Mutations in a nanobody modelled against a SpoIIAA-like protein

The nanobody covered a surface of its target, a SpoIIAA-like protein from Hymenobacteraceae, where a helical face lay beside the strands near the amino terminus. The helical face mixed aromatic and aliphatic side chains with charged and polar ones, while the strands offered both side chains and backbone groups. All structures and binding effects described here were predicted by computation, and none was measured in a laboratory.

Target sequence, possibly one domain of the protein: MLIYSGIITLDYTPATDVLVTSMPDVKQFSLSEVRFSLELIVENIRNYDIKNLLLDSSNSIIEVEDSAYKSVTSKFATDLMATRLQKIARVVTSDAKREERSARLATELKQEMNMPVEFKNFTTRKDAMHWLLDA

Starting nanobody sequence: QVQLQESGGGLVQPGGSLRLSCAASGFTHRILFMSWVRQAPGEGREWVSSIKASNGDTYYADSVKGRFTIARDNVKNTLYLLMDSLKSDDTAVYYCARLVMVGRYSDFEYWGQGTQVTVSS

Computed backbone of the complex, before any changes:
């Protein structure tokens, strides 16, 4: 069921307790748009006590500096620690160099913050969804 | 009956200023975000600015950051967009929107009718 459609889309399935986020079109995202998008995600996870998140990044182009990106994702991780989210599946972009950096940052944040949330990257939405639903 | 009504649009020269208002009535549900979104002729909707209802945090698109200010007046139940240093690229219909929780796992976004802003020399 579509909860929100704007800068990103939020589609929630109560039967599976999965929130799917996606970009409606291929778009370059500024830091400000990333920050607002993540706030939309956090607010819905918190208010609806959502357990599973699918972040579909396959259509997004993010042009931000590494330190700024790390700061925004660290804030996101911190905010999620105050929720009961259990799993995050991310569908990666096609940019391998950028994805290597993002994977290192995500692993670093998970270890550093001792997050209870399981996080994994996937190349397809199908595999991401399969992993989320594999209790 | 829920209503959002924008006002304050008009014709202004480049470098000029405008203040848009969005009067709200009939809302009983918890508000998540209040937003301004614009649409230029023949284009899709473009997010401009939002305010988080729970704590007042503000968010701006890069295209307007430093020039536009979103503000709210909870007593008047009104959302504002203060626009300074206007450019021709800011020409659009400006809509206010409210994202509310209407039920369990049920958000709904209410929209106003829009107000036209035209920036031309």
């Amino acid at each position: 069921m579509l909860i929100y459609s704007g800068i990103i889309t939020l589609d929630y399935t109560p039967a599976t307790d999965v929130l799917v986020t996606s970009m409606p079109d291929v778009k370059q995202f500024s830091l400000s748009e990333v920050r607002f998008s993540l706030e939309l995600i956090v607010e819905n996870i918190r208010n609806y006590d959502i357990k599973n998140l699918l972040l579909d990044s396959s259509n997004s182009i993010i042009e931000v500096e590494d330190s700024a990106y790390k700061s925004v994702t660290s804030k996101f991780a911190t905010d999620l620690m105050a929720t009961r989210l259990q799993k995050i599946a991310r569908v990666v972009t096609s940019d391998a160099k950028r994805e290597e950096r993002s994977a290192r940052l995500a692993t670093e944040l998970k270890q550093e913050m001792n997050m209870p949330v399981e996080f994994k990257n996937f190349t397809t939405r199908k595999d991401a969804m399969h992993w989320l639903l594999d209790a | 009956q829920v209503q959002l009504q924008e006002s304050g649009g008009g014709l202004v020269q480049p470098g000029g200023s405008l203040r848009l208002s969005c009067a709200a009535s009939g809302f009983t549900h918890r508000i998540l975000f209040m937003s301004w979104v614009r649409q230029a002729p023949g284009e899709g909707r473009e997010w401009v600015s939002s305010i988080k209802a729970s704590n007042g945090d503000t968010y701006y698109a890069d295209s307007v950051k430093g020039r536009f200010t979103i503000a709210r007046d909870n007593v008047k139940n009104t959302l504002y967009l203060l626009m300074d240093s206007l450019k021709s690229d800011d020409t659009a219909v400006y809509y206010c929107a409210r994202l509310v929780m209407v039920g369990r796992y049920s958000d709904f976004e209410y929209w106003g009718q829009g107000t036209q802003v035209t920036v031309s020399s």

Residues were numbered sequentially along each chain, without an antibody numbering scheme. The binder's framework and first two complementarity-determining regions (CDR1 and CDR2) lay mainly along the target's helical face, and CDR3 reached target Tyr48 and the strands. Each candidate was made from the best design so far and compared with it.

(1) The mutation p.Lys52Arg replaced a CDR2 lysine that formed salt bridges with target Glu39 and Glu43. Computed binding was essentially unchanged, and the starting design was kept. Arginine preserved both bridges but lay near target Arg46, so repulsion between like charges may have offset any benefit from its broader charged group.

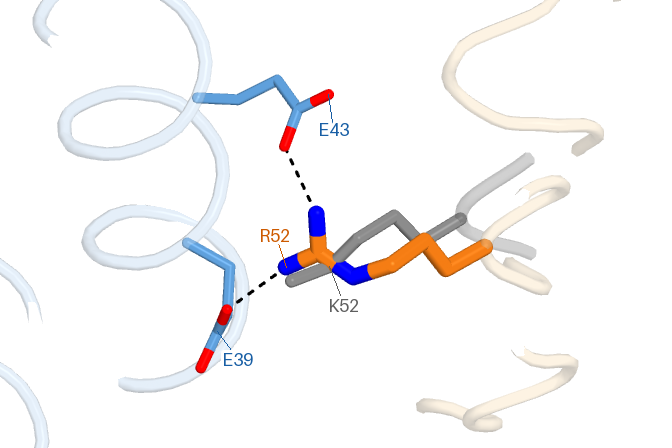
The binder mutation p.Lys52Arg beside target Glu39 and Glu43, with the old side chain in gray, the new one in orange and target residues in blue. Throughout, dashed lines are the polar contacts of just the one model drawn; only those that persist from model to model count as bonds in the text.

(2) In CDR3, p.Arg104Met removed the charge from a residue that only grazed target Tyr48. Computed binding went down sharply. The candidate could not be placed reliably on the target, and so slight an original contact did not explain the loss, although the positive charge may have mattered at longer range.

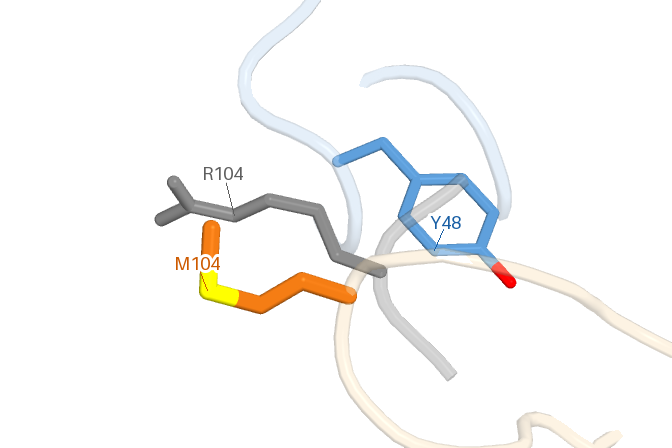
The mutation p.Arg104Met near target Tyr48, with the candidate overlaid on the earlier design's pose.

(3) Two CDR1 mutations came together, p.Arg30Leu and p.Phe33Tyr. Binder Arg30 scarcely reached target Asn47, whereas Phe33 rested against target Phe36, Glu39, Leu40 and Glu43. The pair was far inferior by the score and gave no dependable binding geometry. Burying a tyrosine hydroxyl may have been costly, but the two effects could not be separated.

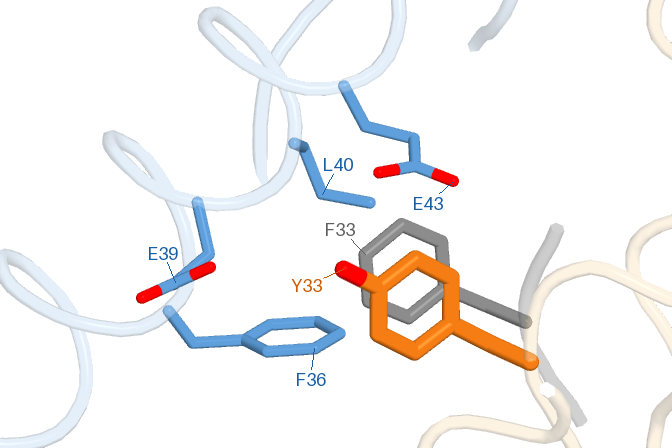
The mutation p.Phe33Tyr among target Phe36, Glu39, Leu40 and Glu43.

(4) The single mutation p.Phe33Trp enlarged the ring that lay against those same helical residues. It was expected to hurt binding severely. No convincing complex emerged, possibly because the space occupied by phenylalanine could not accommodate the larger indole.

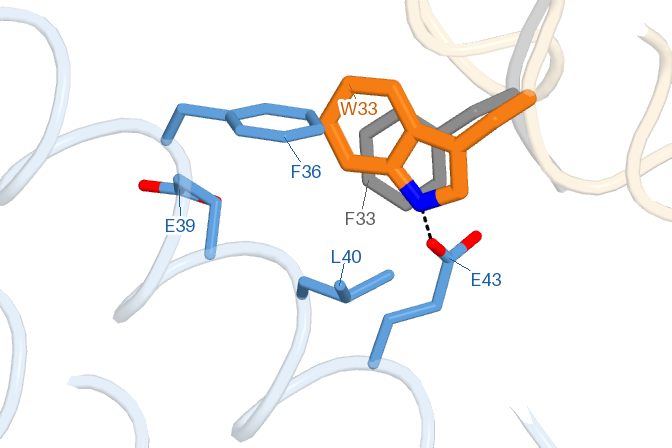
The mutation p.Phe33Trp with target Phe36, Glu39, Leu40 and Glu43.

(5) With p.Met101Trp, a rigid aromatic group replaced the flexible CDR3 methionine lying against target Asn47 and Tyr48. Computed binding fell steeply, and the binder's placement became uncertain. Methionine can bend to follow a surface, and tryptophan probably could not adopt the same shape.

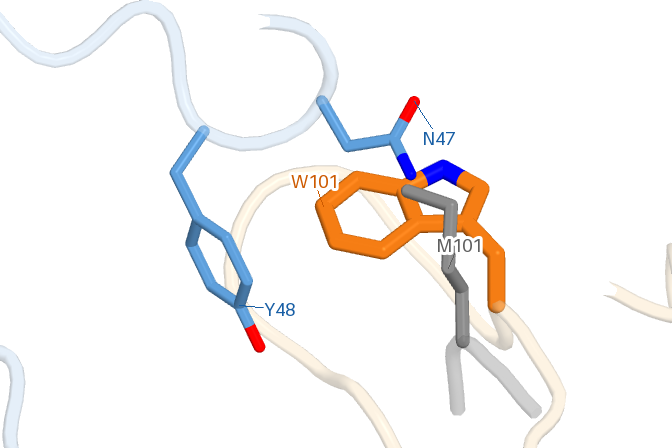
The mutation p.Met101Trp beside target Asn47 and Tyr48.

(6) The mutation p.Phe33Leu put a smaller, aliphatic side chain in place of the ring touching target Phe36, Glu39, Leu40 and Glu43. This candidate was greatly inferior by the score and had no reliable bound arrangement. Hydrophobicity alone thus seemed insufficient, and the size and flat shape of phenylalanine probably mattered.

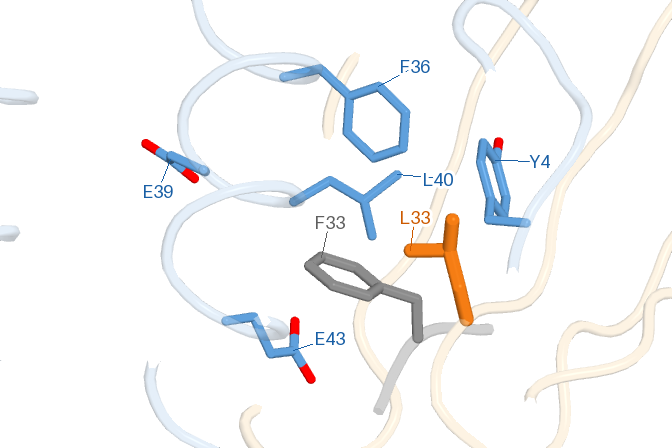
The mutation p.Phe33Leu with target Tyr4, Phe36, Glu39, Leu40 and Glu43.

(7) The CDR3 mutations p.Arg104Lys and p.Asp107Asn were combined. Binder Arg104 had brushed target Tyr48, while Asp107 had leaned on that tyrosine and hydrogen-bonded to it. Computed binding went up, and both mutations were carried forward. Lys104 remained peripheral. Asn107 kept the tyrosine contacts, rested on target Ile3 and added hydrogen bonds to the Ile3 backbone and target Asn44. Binder Tyr59 also gained a hydrogen bond to target Glu39. A neutral amide may have been easier to bury here than a carboxylate, although neither mutation was tested alone.

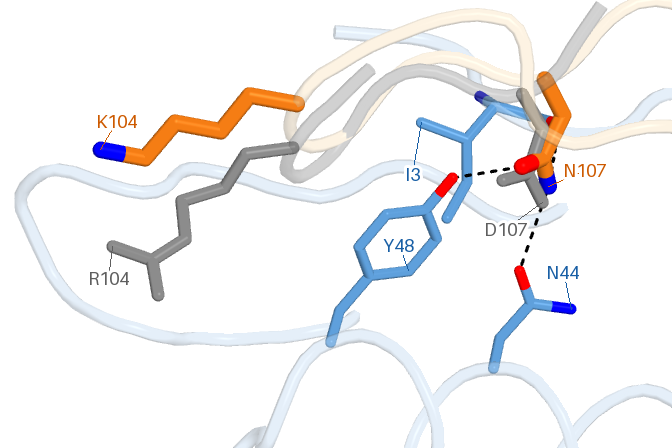
The mutations p.Asp107Asn and p.Arg104Lys with target Ile3, Asn44 and Tyr48.

(8) On this background, p.Met101Phe replaced the methionine touching target Asn47 and Tyr48. The change was expected to hurt substantially. Phenylalanine still reached both residues, and small rearrangements elsewhere did not explain the size of the loss. As with tryptophan, a rigid ring may have fitted less well than a flexible chain.

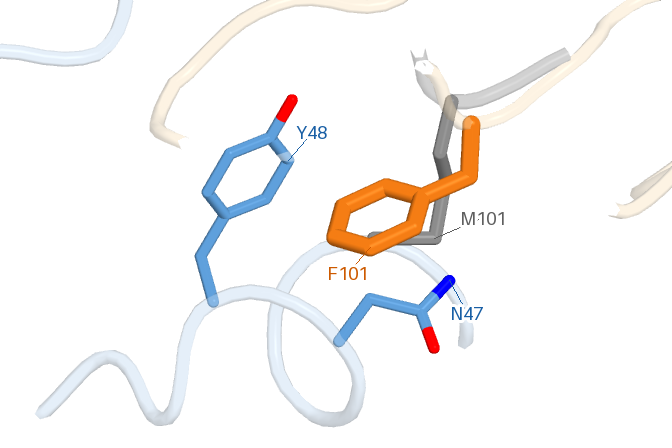
The mutation p.Met101Phe beside target Asn47 and Tyr48.

(9) This candidate paired p.Arg30Ser with p.Lys104Phe. In the best design so far, binder Arg30 hydrogen-bonded to target Asn47, and Lys104 lightly touched target Tyr48. Computed binding went far down. Neither new residue held a stable contact with the target. The lost hydrogen bond or the removal of positive charge could have contributed, the latter being consistent with the result for methionine at position 104.

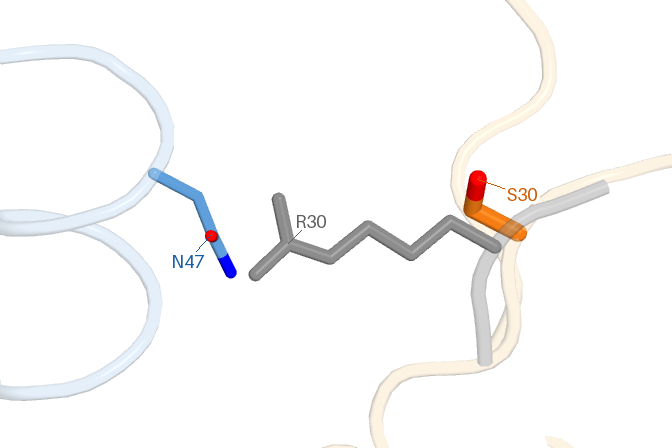
The mutation p.Arg30Ser near target Asn47.

(10) The mutation p.Leu99Gln introduced an amide where a CDR3 leucine had rested on target Tyr4. The candidate was superior by the score and became the best design so far. Glutamine retained that contact and hydrogen-bonded to target Asn44 and the Ile3 backbone, probably helping by satisfying polar groups on both helix and strand. Among other shifts, binder Ser54 gained a hydrogen bond to target Glu43, while binder Lys52 lost its salt bridge to that glutamate.

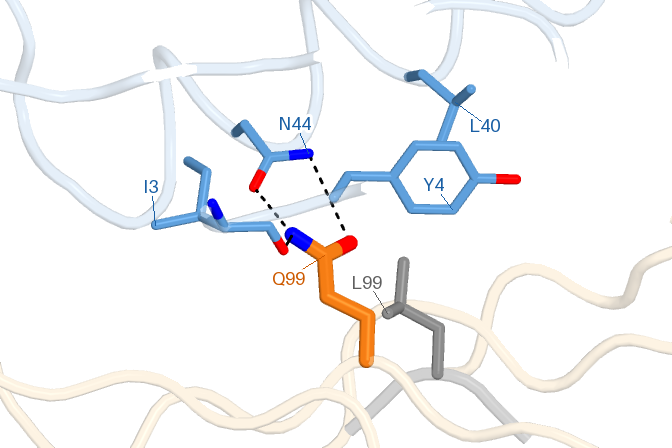
The mutation p.Leu99Gln among target Ile3, Tyr4, Leu40 and Asn44.

(11) Next, p.Met101Phe was combined with p.Glu109Ile. Binder Met101 contacted target Asn47 and Tyr48, while Glu109 lay against target Tyr4 and Ser5 and hydrogen-bonded to the Ser5 backbone. Together they were expected to hurt binding greatly. Phe101 kept the same neighbours, and Ile109 touched target Ile3 and Tyr4 but lacked the hydrogen bond. Because p.Met101Phe had already been damaging alone, the cost of p.Glu109Ile remained unknown.

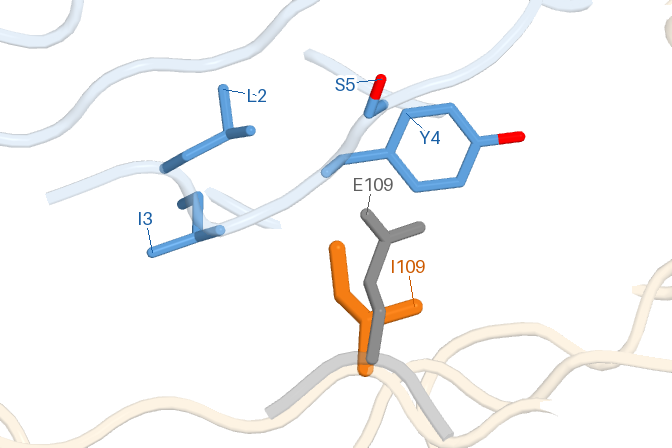
The mutation p.Glu109Ile alongside target Leu2, Ile3, Tyr4 and Ser5.

(12) The mutations p.Lys52Arg and p.Ser106Lys altered a lysine that bridged to target Glu39 and rested on Glu43, and a serine that hardly reached target Met1 and Tyr48. Computed binding went down. Arg52 bridged to both glutamates but again approached target Arg46, Lys106 only skimmed Met1, and binder Ser54 lost its bond to Glu43. The earlier neutral result for arginine cast suspicion on Lys106, although the background had since changed.

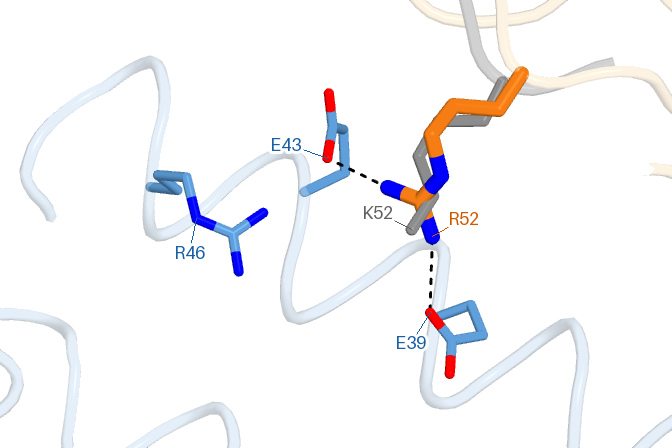
The mutation p.Lys52Arg with target Glu39, Glu43 and Arg46.

(13) This candidate carried p.Leu32Phe in CDR1 and p.Ser50Gly in CDR2, at residues that touched target Asn47 and Phe36, respectively. It was markedly inferior by the score. Phe32 spread across target Asn44, Asn47 and Tyr48, but Gly50 nearly lost contact with Phe36, and hydrogen bonds to target Ser30, Ser32 and Glu43 were lost elsewhere. Added bulk at one site, a gap at the other, or both may have shifted the binder.

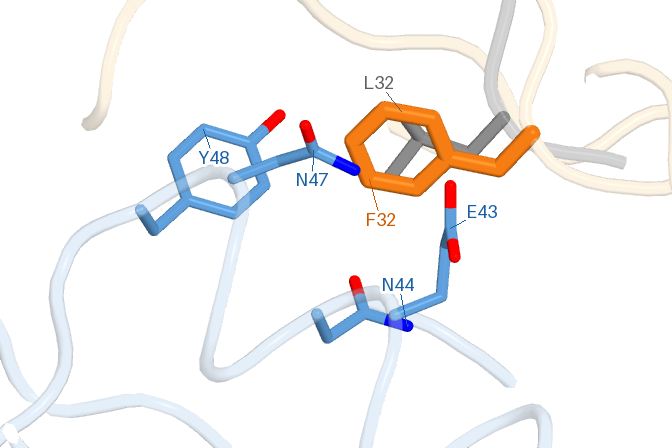
The mutation p.Leu32Phe with target Glu43, Asn44, Asn47 and Tyr48.

(14) With p.Leu32His, a polar ring replaced the leucine resting on target Asn47. Computed binding dropped sharply. Histidine kept the contact and added a hydrogen bond to Asn47, but binder Ser54 lost its bond to target Glu43, and binder Gln99 lost its packing against target Tyr4. The ring may have disturbed the surrounding fit by more than a new hydrogen bond could repay.

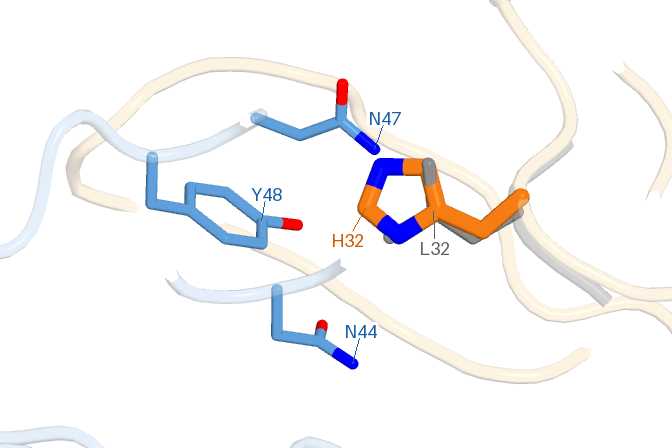
The mutation p.Leu32His near target Asn44, Asn47 and Tyr48.

(15) The mutation p.Phe33Leu was then made in the current background, where the ring contacted target Phe36, Leu40 and Glu43. It was expected to hurt severely, and no trustworthy complex was obtained. The gains in CDR3 had apparently not relieved the dependence on this phenylalanine.

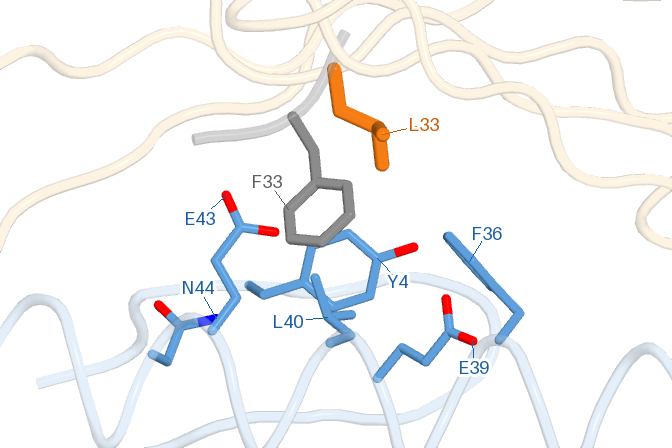
The mutation p.Phe33Leu among target Tyr4, Phe36, Glu39, Leu40, Glu43 and Asn44.

(16) The mutation p.Asn107Gly removed a side chain from a residue that touched target Met1, Ile3 and Tyr48 and hydrogen-bonded to Tyr48 and the Ile3 backbone. Computed binding went up, and glycine was carried forward. Gly107 made only faint contacts, but neighbouring binder Ser106 settled against Met1 and formed a backbone hydrogen bond to Tyr48. Glycine may have let the loop fit more comfortably. The order of preference, glycine over asparagine and possibly asparagine over aspartate, suggested that burying a polar side chain here cost more than its bonds returned.

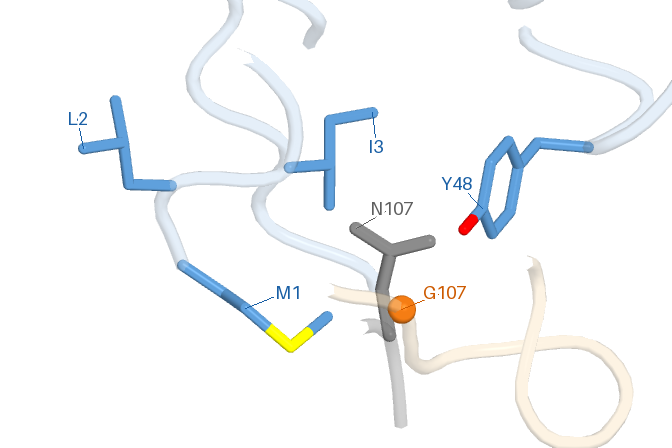
The mutation p.Asn107Gly with target Met1, Leu2, Ile3 and Tyr48.

(17) In CDR2, p.Ser50Phe enlarged a small residue lying against target Phe36. The candidate was far inferior by the score. The new ring touched target Phe36 and Glu39, but binder Phe33 and Tyr59 both lost their hold on Phe36, and binder Trp47 lost its packing against target Glu33. The added bulk probably crowded out the existing aromatic cluster.

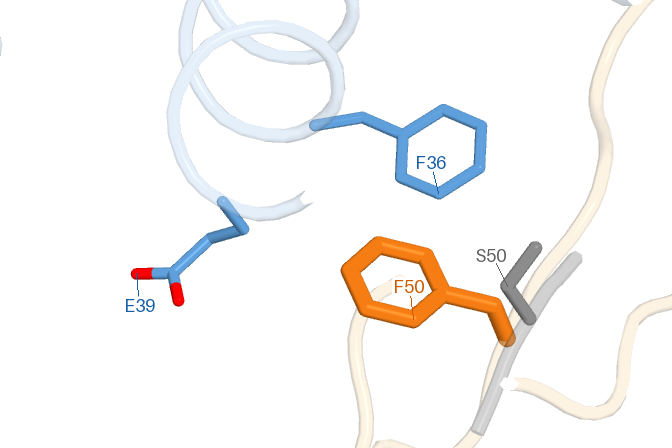
The mutation p.Ser50Phe beside target Phe36 and Glu39.

(18) The mutations p.Gln99Leu and p.Ser106Thr were made together. Binder Gln99 had touched target Tyr4 and hydrogen-bonded to Asn44 and the Ile3 backbone, while Ser106 had contacted target Met1 and, through its backbone, Tyr48. Computed binding went down, and neither was retained. Thr106 reproduced the serine's contacts, whereas Leu99 kept only Tyr4, and binder Glu109 lost its bond to the target Ser5 backbone. Loss of the glutamine's hydrogen bonds was the likelier cause, in agreement with candidate 10.

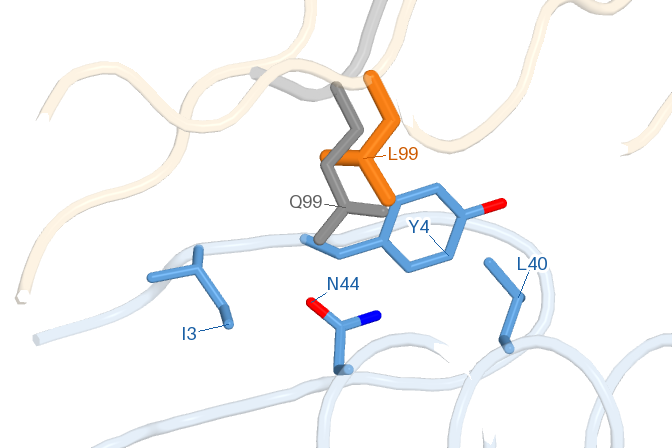
The mutation p.Gln99Leu among target Ile3, Tyr4, Leu40 and Asn44.

The best design overall was candidate 16, which differed from the start by p.Leu99Gln, p.Arg104Lys and p.Asp107Gly, all in CDR3. It was far superior to the starting design by the score, and its interface was predicted with confidence.

Final nanobody sequence: QVQLQESGGGLVQPGGSLRLSCAASGFTHRILFMSWVRQAPGEGREWVSSIKASNGDTYYADSVKGRFTIARDNVKNTLYLLMDSLKSDDTAVYYCARQVMVGKYSGFEYWGQGTQVTVSS

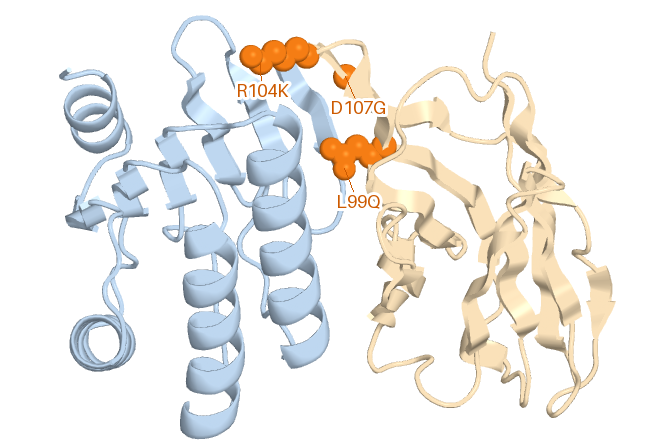
The whole final complex, with the target in pale blue, the binder in pale orange and the side chains that differ from the start as orange spheres.

On the helical face, the predictions favored enclosing target Phe36 with binder Phe33, Trp47 and Tyr59, alongside a small serine at position 50. Phenylalanine was preferred to every alternative tried at position 33. Around this core, binder Lys52 and Ser54 complemented target Glu39 and Glu43, and binder Asp62 and Lys65 hydrogen-bonded to target Ser32. Near target Asn47 and Tyr48, the favored binder residues were a hydrogen-bonding Arg30, an aliphatic Leu32 and a flexible Met101.

Toward the strands, the predictions favored an amide at binder position 99 that linked target Asn44 with the Ile3 backbone, together with glycine at 107 beside Ser106. Binder Glu109 supplied another hydrogen bond to the target backbone, though its contribution was never isolated, and a positive residue appeared preferable at 104 despite little direct contact. The changes to avoid were rings at positions 32, 50 and 101, replacement of Phe33 and loss of the charge at 104. Added contacts were a poor guide on their own, since a new side chain also had to leave room for its neighbours.